How does a small protein grip a helix that is both greasy and charged? This site on the crossover junction endodeoxyribonuclease RusA sets a tryptophan and a methionine among glutamates and lysines, so a partner faces oily and water-loving side chains at once.

Target sequence: MTRIELPFPLPVSACFENVPKIGRRATARYREWTNEALWMIKAQKPQKFAGEVSISIGLVAPDKRARDLDNLFKGLLDVLVKAGVIKDDSQKYVRKLSAQWVAAGAPCTVLVTEYEEMAA

The starting minibinder, 63 residues long: MSLLEKIKQAFRNGDKEGQKKYIRMLLQRVEDGKASLQDVKNLFRAMRAFKKENGVEIDEVFQ

This is the structural model for those sequences.
């Protein structure tokens, strides 16, 4: 099990923008968030996982705004891959993904464990 | 005086060049792998404060 603290994630709508005739690209906000997240991961020196993983995410809401939990995963998974903590975020590697709102603690806590199927 | 205290003093004094100097020193510590998690948090908080106060980014942060 490895615990990683990250900055509060951006919703997917804030990660990308459509630029006419060029298409979809990362926003400045997302590039800045990603850079901070990558350096935070590096400083925490987490275990790296070569195989299947379960990922559990705890989030502390930064304010009173309504947020959809499922819009917050994209950046988190991307930085785990970029930092080499997990091999890839496809179904081959990320076998379980869960998240919850928590009352206090780090803005974002990610727990990565080796995947264990439910007992038969 | 710690590097974080020097950064805070540069902001209190409105010392733009001091802010850049000490933030770059903290960035170098982070890039060298000698920084704690708190150092990284302090670095990014300081970079955001620099942009807010001075209206420009510190170029070295994005290279």
């Amino acid at each position: 099990m490895t615990r990683i603290e990250l900055p509060f994630p951006l919703p997917v709508s804030a990660c990308f923008e459509n630029v006419p005739k060029i298409g979809r690209r990362a926003t400045a906000r997302y590039r800045e968030w990603t850079n901070e997240a990558l350096w935070m991961i590096k400083a925490q020196k987490p275990q790296k996982f070569a195989g299947e993983v379960s990922i559990s995410i705890g989030l502390v809401a930064p304010d009173k705004r309504a947020r959809d939990l499922d819009n917050l995963f994209k950046g988190l998974l991307d930085v785990l891959v970029k930092a080499g903590v997990i091999k890839d975020d496809s179904q081959k590697y990320v076998r379980k993904l869960s998240a919850q709102w928590v009352a206090a603690g780090a803005p974002c806590t990610v727990l990565v464990t080796e995947y264990e199927e439910m007992a038969a | 005086m710690s590097l974080l205290e020097k950064i805070k003093q540069a902001f209190r004094n409105g010392d733009k060049e001091g802010q850049k100097k000490y933030i770059r020193m903290l960035l170098q510590r982070v890039e060298d792998g000698k920084a704690s998690l708190q150092d990284v948090k302090n670095l990014f908080r300081a970079m955001r404060a620099f942009k807010k106060e001075n209206g420009v980014e510190i170029d070295e942060v994005f290279q």

All structures and binding effects here are computed, not measured. Each variant is made from, and compared with, the best design so far, called the template. Edits are always to the binder.

## Variant 1: L37E and F44H

On the binder's third helix, Leu37 rests against target Glu5, Met40 and Gln44, and Phe44 against target Asn35, Glu36 and Trp39. True or false: L37E with F44H would cost the binder some predicted binding?

Prediction: True, a great deal is lost. The variant finds no reliable placement on RusA. Making two hydrophobic contacts more polar is the likely cause, though their effects cannot be separated here.

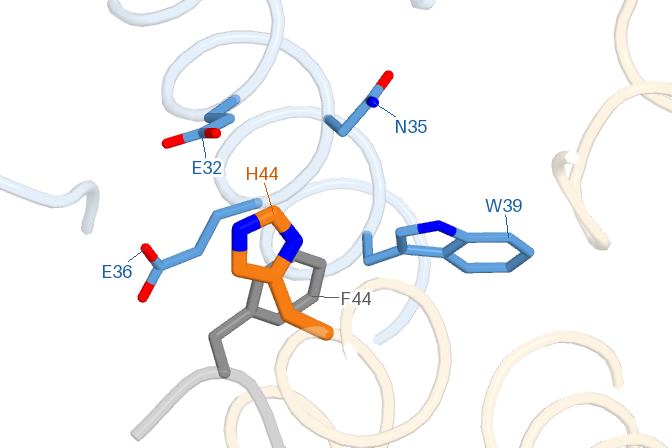
F44H, with the old side chain gray, the new one orange, and target Glu32, Asn35, Glu36 and Trp39 blue. Each close-up shows one of several predicted models, with close polar atoms joined by dashes; only those that persist from model to model count as bonds in the text.

## Variant 2: Q19F

Gln19, on the binder's second helix, makes no lasting contact with RusA. Does Q19F improve the fit at the interface?

Prediction: Yes, modelled binding improves. Phe19 has no regular partner either, but binder Leu27, Val30 and Glu31 gain contacts with target Trp39, Ala43 and Lys42, respectively. The ring may act indirectly, adjusting how its helix sits. This variant becomes the template.

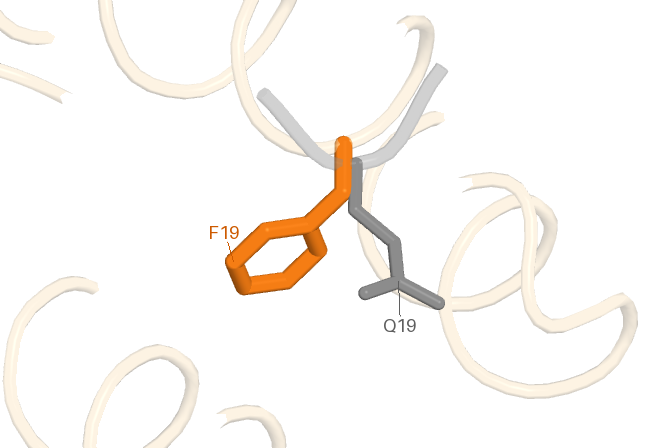
Q19F, with the old binder laid onto the new pose and no target residue close enough to draw.

## Variant 3: L27R and F44H

Binder Leu27 and Phe44 both touch target Trp39, and Phe44 also meets target Asn35 and Glu36. Does the L27R and F44H variant gain or lose affinity?

Prediction: It loses much of its computed affinity. Arg27 only grazes Trp39, and the binder's contacts with target Lys42 and Ala43 disappear. His44 hydrogen-bonds to Asn35, apparently too little to offset the poorer hydrophobic cover.

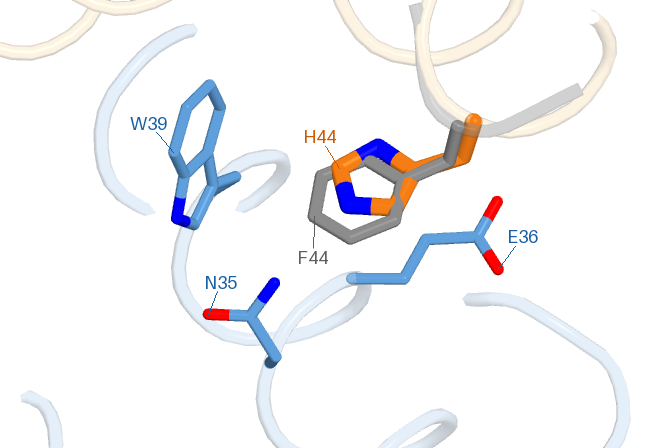
F44H beside target Asn35, Glu36 and Trp39.

## Variant 4: L27K and R48Y

Binder Leu27 lies against target Trp39, while binder Arg48 forms a salt bridge with target Glu36. What do L27K and R48Y mean for binding?

Prediction: Reduced binding is expected. Lys27 still touches Trp39, Tyr48 hydrogen-bonds to Glu36, and binder Gly33 gains a backbone hydrogen bond to target Lys45. Losing the salt bridges to target Glu36 and Lys42, plus the Ala43 contact, probably outweighs these gains.

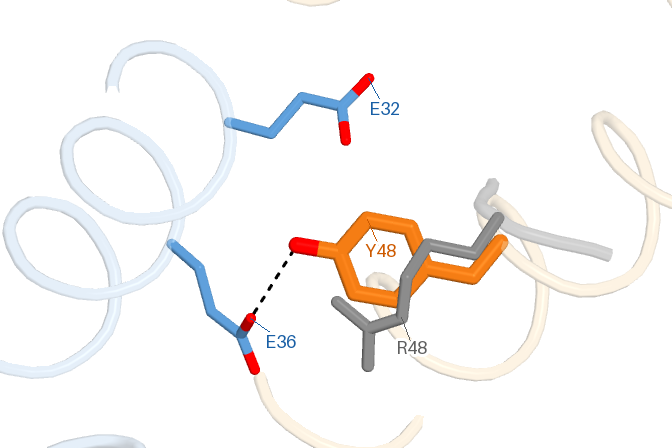
R48Y beside target Glu32 and Glu36.

## Variant 5: V30L and F62Y

Binder Val30 nestles against target Trp39 and Ala43, and binder Phe62 against target Asn35 and Trp39. True or false: V30L with F62Y would weaken predicted binding?

Prediction: True, and severely. Leu30 keeps only Trp39, Tyr62 keeps only Asn35, and binder Glu31 stops leaning on target Lys42. Both edits look conservative, but an extra carbon or hydroxyl may spoil a close fit.

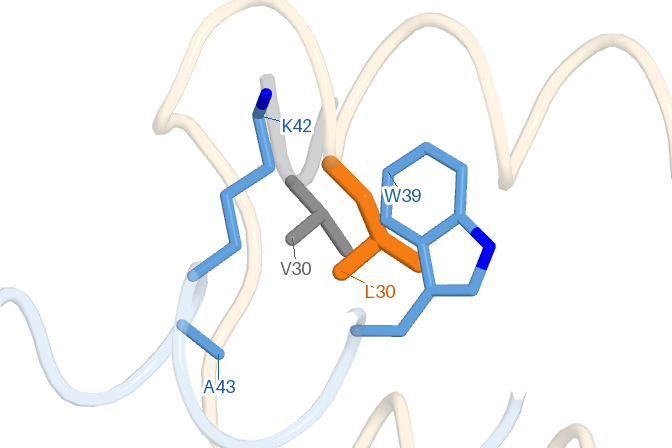
V30L beside target Trp39, Lys42 and Ala43.

## Variant 6: F44H

Binder Phe44 spans target Asn35, Glu36 and Trp39. Does F44H alone improve complementarity?

Prediction: No, computed binding worsens sharply. His44 still meets Glu36 and Trp39 and hydrogen-bonds to Asn35, but its smaller, more polar ring probably buries less hydrophobic surface. A new hydrogen bond often earns little, because both partners must first give up bonds to water.

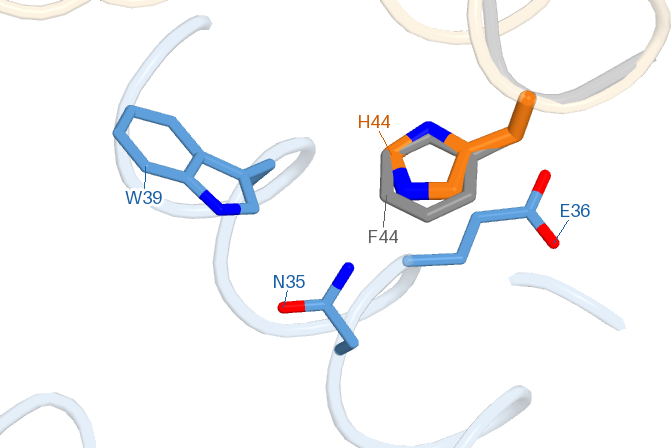
F44H with target Asn35, Glu36 and Trp39.

## Variant 7: I7Q, A49K and V56K

Ile7 on the binder's first helix, and Ala49 and Val56 on its third, have no consistent target contact. Do I7Q, A49K and V56K together raise or lower affinity?

Prediction: They raise the expected affinity. None of the new side chains engages RusA, but binder Glu57 no longer sits near target Glu32, which may relieve repulsion. However, binder Ile58 also leaves Glu32, and binder Asp59 loses a salt bridge to target Arg31, so the contacts explain the gain only partly. All three edits enter the template.

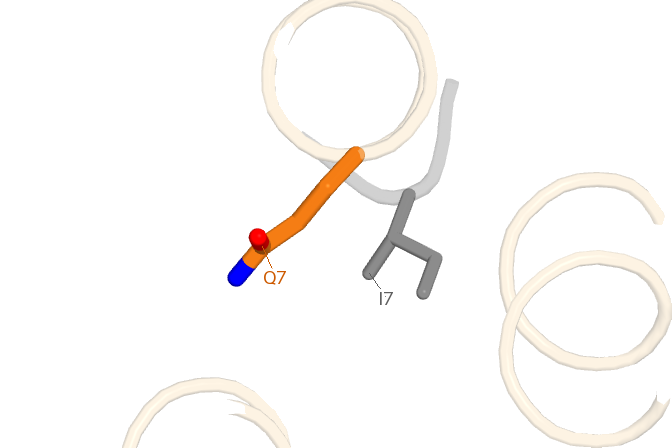
I7Q, with no target residue near enough to show.

## Variant 8: E31Y, K41G and F62Y

Binder Glu31 pairs with target Lys42 and touches Trp39; binder Lys41 pairs with target Glu5 and touches Met40; binder Phe62 meets target Asn35. How do E31Y, K41G and F62Y affect binding?

Prediction: Modelled binding is greatly reduced, and no convincing pose emerges. Removing the salt bridges is a plausible cause, and flexible glycine may also loosen the third helix.

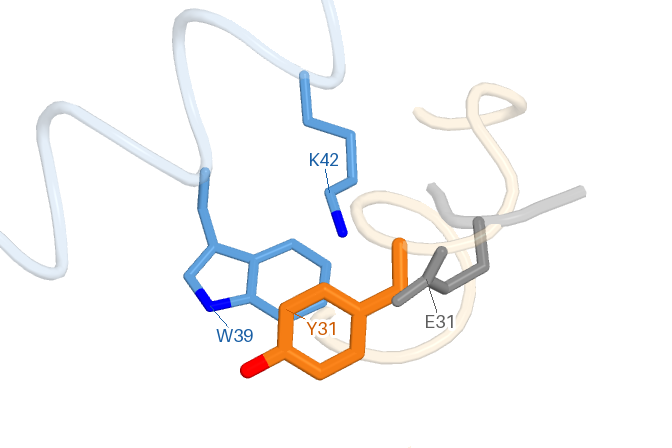
E31Y laid onto the earlier design's pose, beside target Trp39 and Lys42.

## Variant 9: L26F

Leu26, on the binder's second helix, has no regular partner on RusA. True or false: L26F would cost some predicted binding?

Prediction: True, the loss is large. Phe26 has no such partner either, so contacts do not explain it. Perhaps the bulkier ring disturbs the binder's own packing.

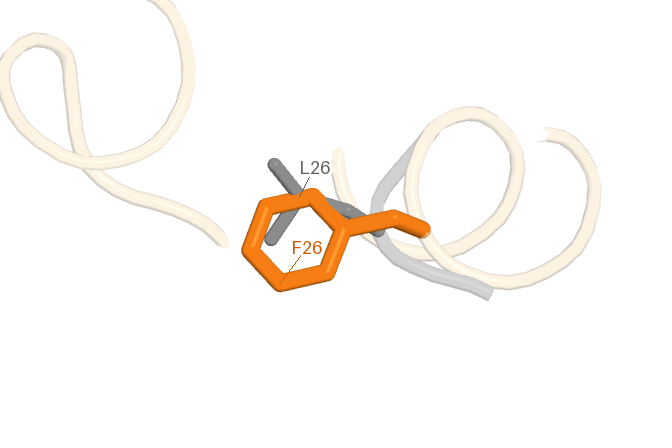
L26F, with no target residue within drawing range.

## Variant 10: V30E, L37A and F44E

Binder Val30 touches target Trp39, Lys42 and Ala43. Binder Leu37 covers target Glu5, Met40 and Gln44, and binder Phe44 covers target Asn35, Glu36 and Trp39. Do V30E, L37A and F44E improve the fit?

Prediction: No, computed binding is far worse, with no dependable pose. Shrinking one hydrophobic side chain and charging two others probably dismantles the interface's oily centre.

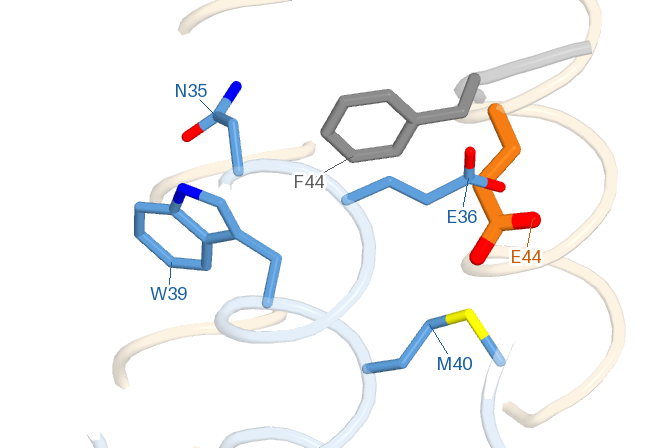
F44E laid onto the earlier design's pose, near target Asn35, Glu36, Trp39 and Met40.

## Variant 11: F50Q and K51R

On the binder's third helix, Phe50 has no lasting target contact and Lys51 just brushes target Glu32. Does the F50Q and K51R variant gain or lose affinity?

Prediction: It gains modelled affinity. Arg51 lies against Glu32 and forms a salt bridge, while Gln50 stays out of the interface. Arginine's broad charged tip suits a carboxylate and may explain the gain, though F50Q could contribute. Both edits join the template.

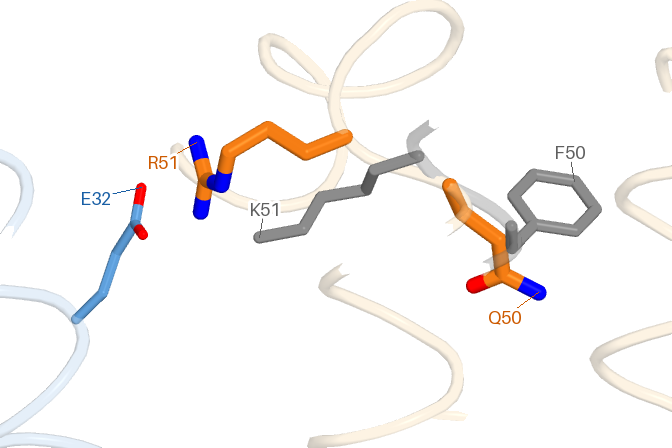
K51R and F50Q with target Glu32.

## Variant 12: E53D

Glu53, on the binder's third helix, does not consistently reach RusA. What is the binding consequence of E53D?

Prediction: Computed binding is essentially unaltered. Asp53 keeps the charge and also stays off the target, so the interface probably notices little. The template stays as it is.

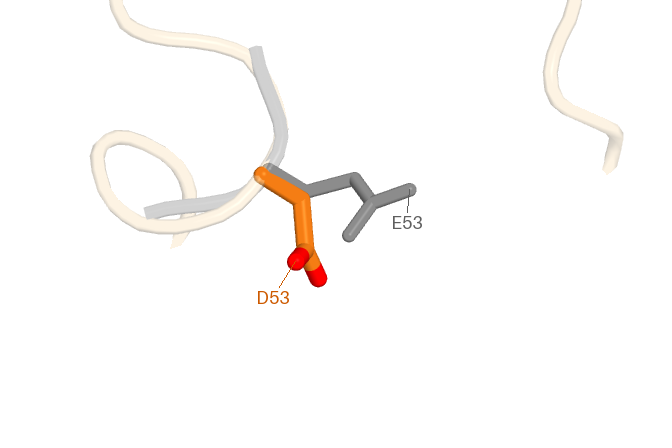
E53D, with no target residue close enough to appear.

## Variant 13: L27K, S36A and F44D

Binder Leu27 touches target Trp39, binder Ser36 grazes target Ala43 from a loop, and binder Phe44 covers target Asn35, Glu36 and Trp39. True or false: L27K, S36A and F44D would weaken predicted binding?

Prediction: True, by a wide margin. The binder's placement becomes uncertain. Charges replace hydrophobic neighbours of Trp39, and Asp44 may also repel Glu36.

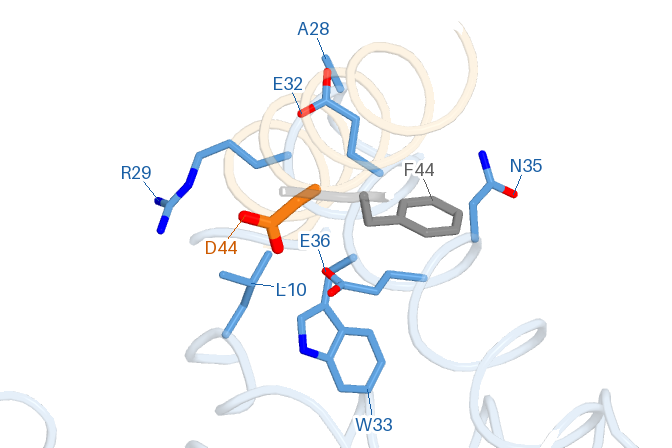
F44D laid onto the earlier design's pose, among target residues including Glu32, Trp33, Asn35 and Glu36.

## Variant 14: F44Y

Binder Phe44 lays its ring across target Asn35, Glu36 and Trp39. Does adding a hydroxyl through F44Y improve complementarity?

Prediction: No, modelled binding worsens. Tyr44 touches the same residues, so the contacts offer no explanation. As with histidine, burying a polar group here may be costly.

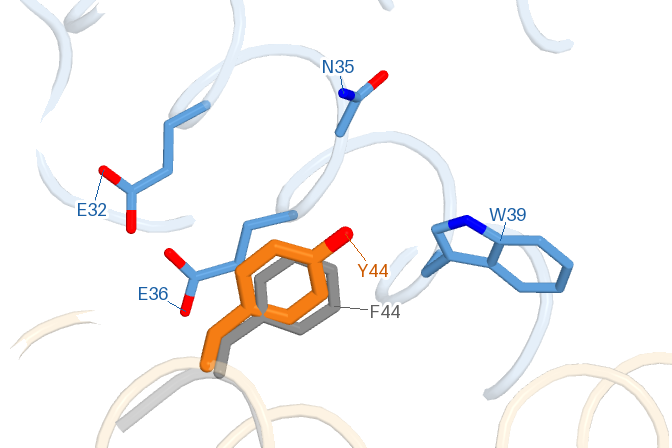
F44Y beside target Glu32, Asn35, Glu36 and Trp39.

## Variant 15: R51P and F62A

Binder Arg51 pairs with target Glu32, and binder Phe62 rests on target Asn35. Do R51P and F62A raise or lower affinity?

Prediction: Expected affinity falls steeply. Neither new residue holds a target contact. Alanine is probably too short to reach, while proline removes the salt bridge and may kink the helix.

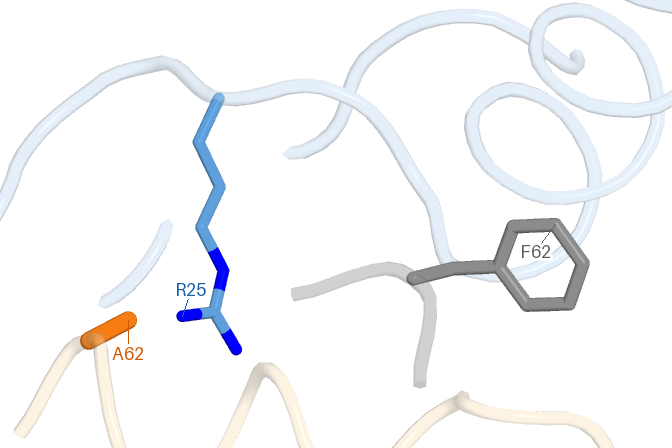
F62A and target Arg25, with the old binder laid onto the new pose.

## Variant 16: E31F, G33Q and F62Q

Binder Glu31 touches target Trp39 and pairs with Lys42. The binder's loop residue Gly33 skims target Lys45, and its Phe62 meets target Asn35. What do E31F, G33Q and F62Q do to binding?

Prediction: Much weaker binding is expected, with no settled pose. The lost charge pair, the lost ring at position 62 and a less flexible loop could each contribute.

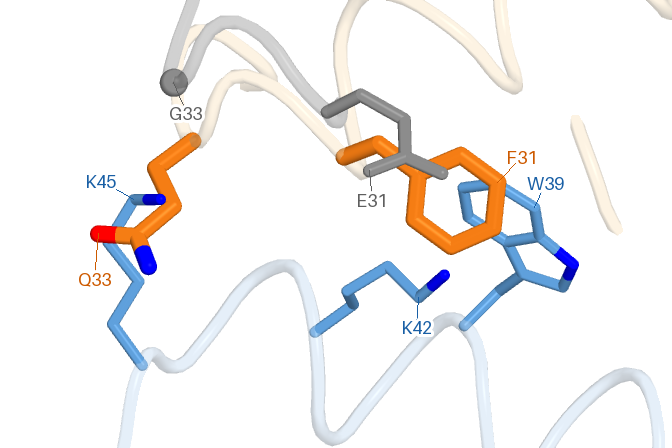
E31F and G33Q laid onto the earlier design's pose, near target Trp39, Lys42 and Lys45.

## Variant 17: E31I, R48T and R51Y

Binder Glu31, Arg48 and Arg51 form salt bridges with target Lys42, Glu36 and Glu32, respectively. True or false: E31I, R48T and R51Y would cost predicted binding?

Prediction: True, heavily. No trustworthy pose is found. Neutral side chains cannot replace those charge pairs, and the hydrophobic centre alone seems unable to position the binder.

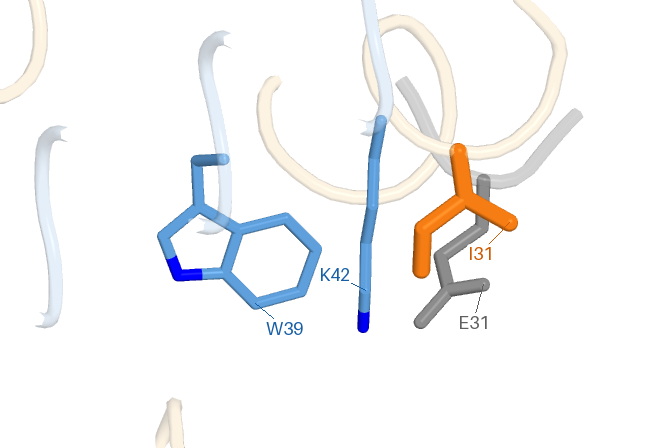
E31I beside target Trp39 and Lys42.

## Variant 18: G18A, K49R and N54F

Gly18 on the binder's second helix, and Lys49 and Asn54 on its third, lack persistent target contacts. Do G18A, K49R and N54F improve the fit?

Prediction: No, computed binding is about the same, probably because the replacements also stay clear of RusA. These edits are not kept.

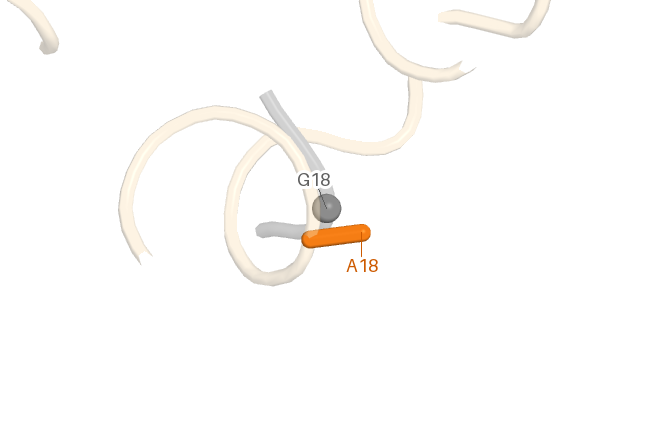
G18A, with no target residue near enough to draw.

## What RusA asks of a binder

The best design is variant 11, carrying I7Q, Q19F, A49K, F50Q, K51R and V56K. It is predicted to bind far better than the starting design, through a confidently modelled interface.

Final sequence: MSLLEKQKQAFRNGDKEGFKKYIRMLLQRVEDGKASLQDVKNLFRAMRKQRKENGKEIDEVFQ

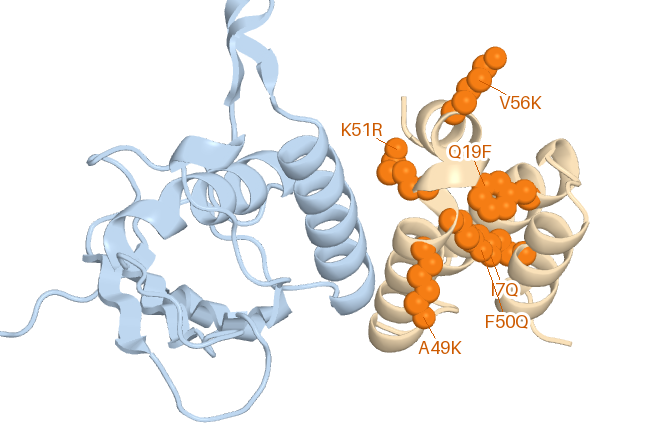
The final complex, with RusA pale blue, the binder pale orange and side chains that differ from the start as orange spheres.

The predictions favor a hydrophobic centre, with binder Leu27, Val30, Val40 and Phe44 around target Trp39, and binder Leu37 and Val40 over target Met40. The evidence is clearest at binder position 44, where phenylalanine beats both histidine and tyrosine as single edits. Binder Phe62, against target Asn35, also looks worth keeping, though it changes only alongside other residues.

Around that centre, they favor matched charges: binder Glu31 with target Lys42, and binder Lys41, Arg48 and Arg51 with target Glu5, Glu36 and Glu32, respectively. They disfavor variants that make the centre polar, strip these salt bridges or put glycine or proline at the third helix's contact positions. Residues outside the interface deserve care too, since phenylalanine improves predicted binding at binder position 19 and sharply reduces it at position 26.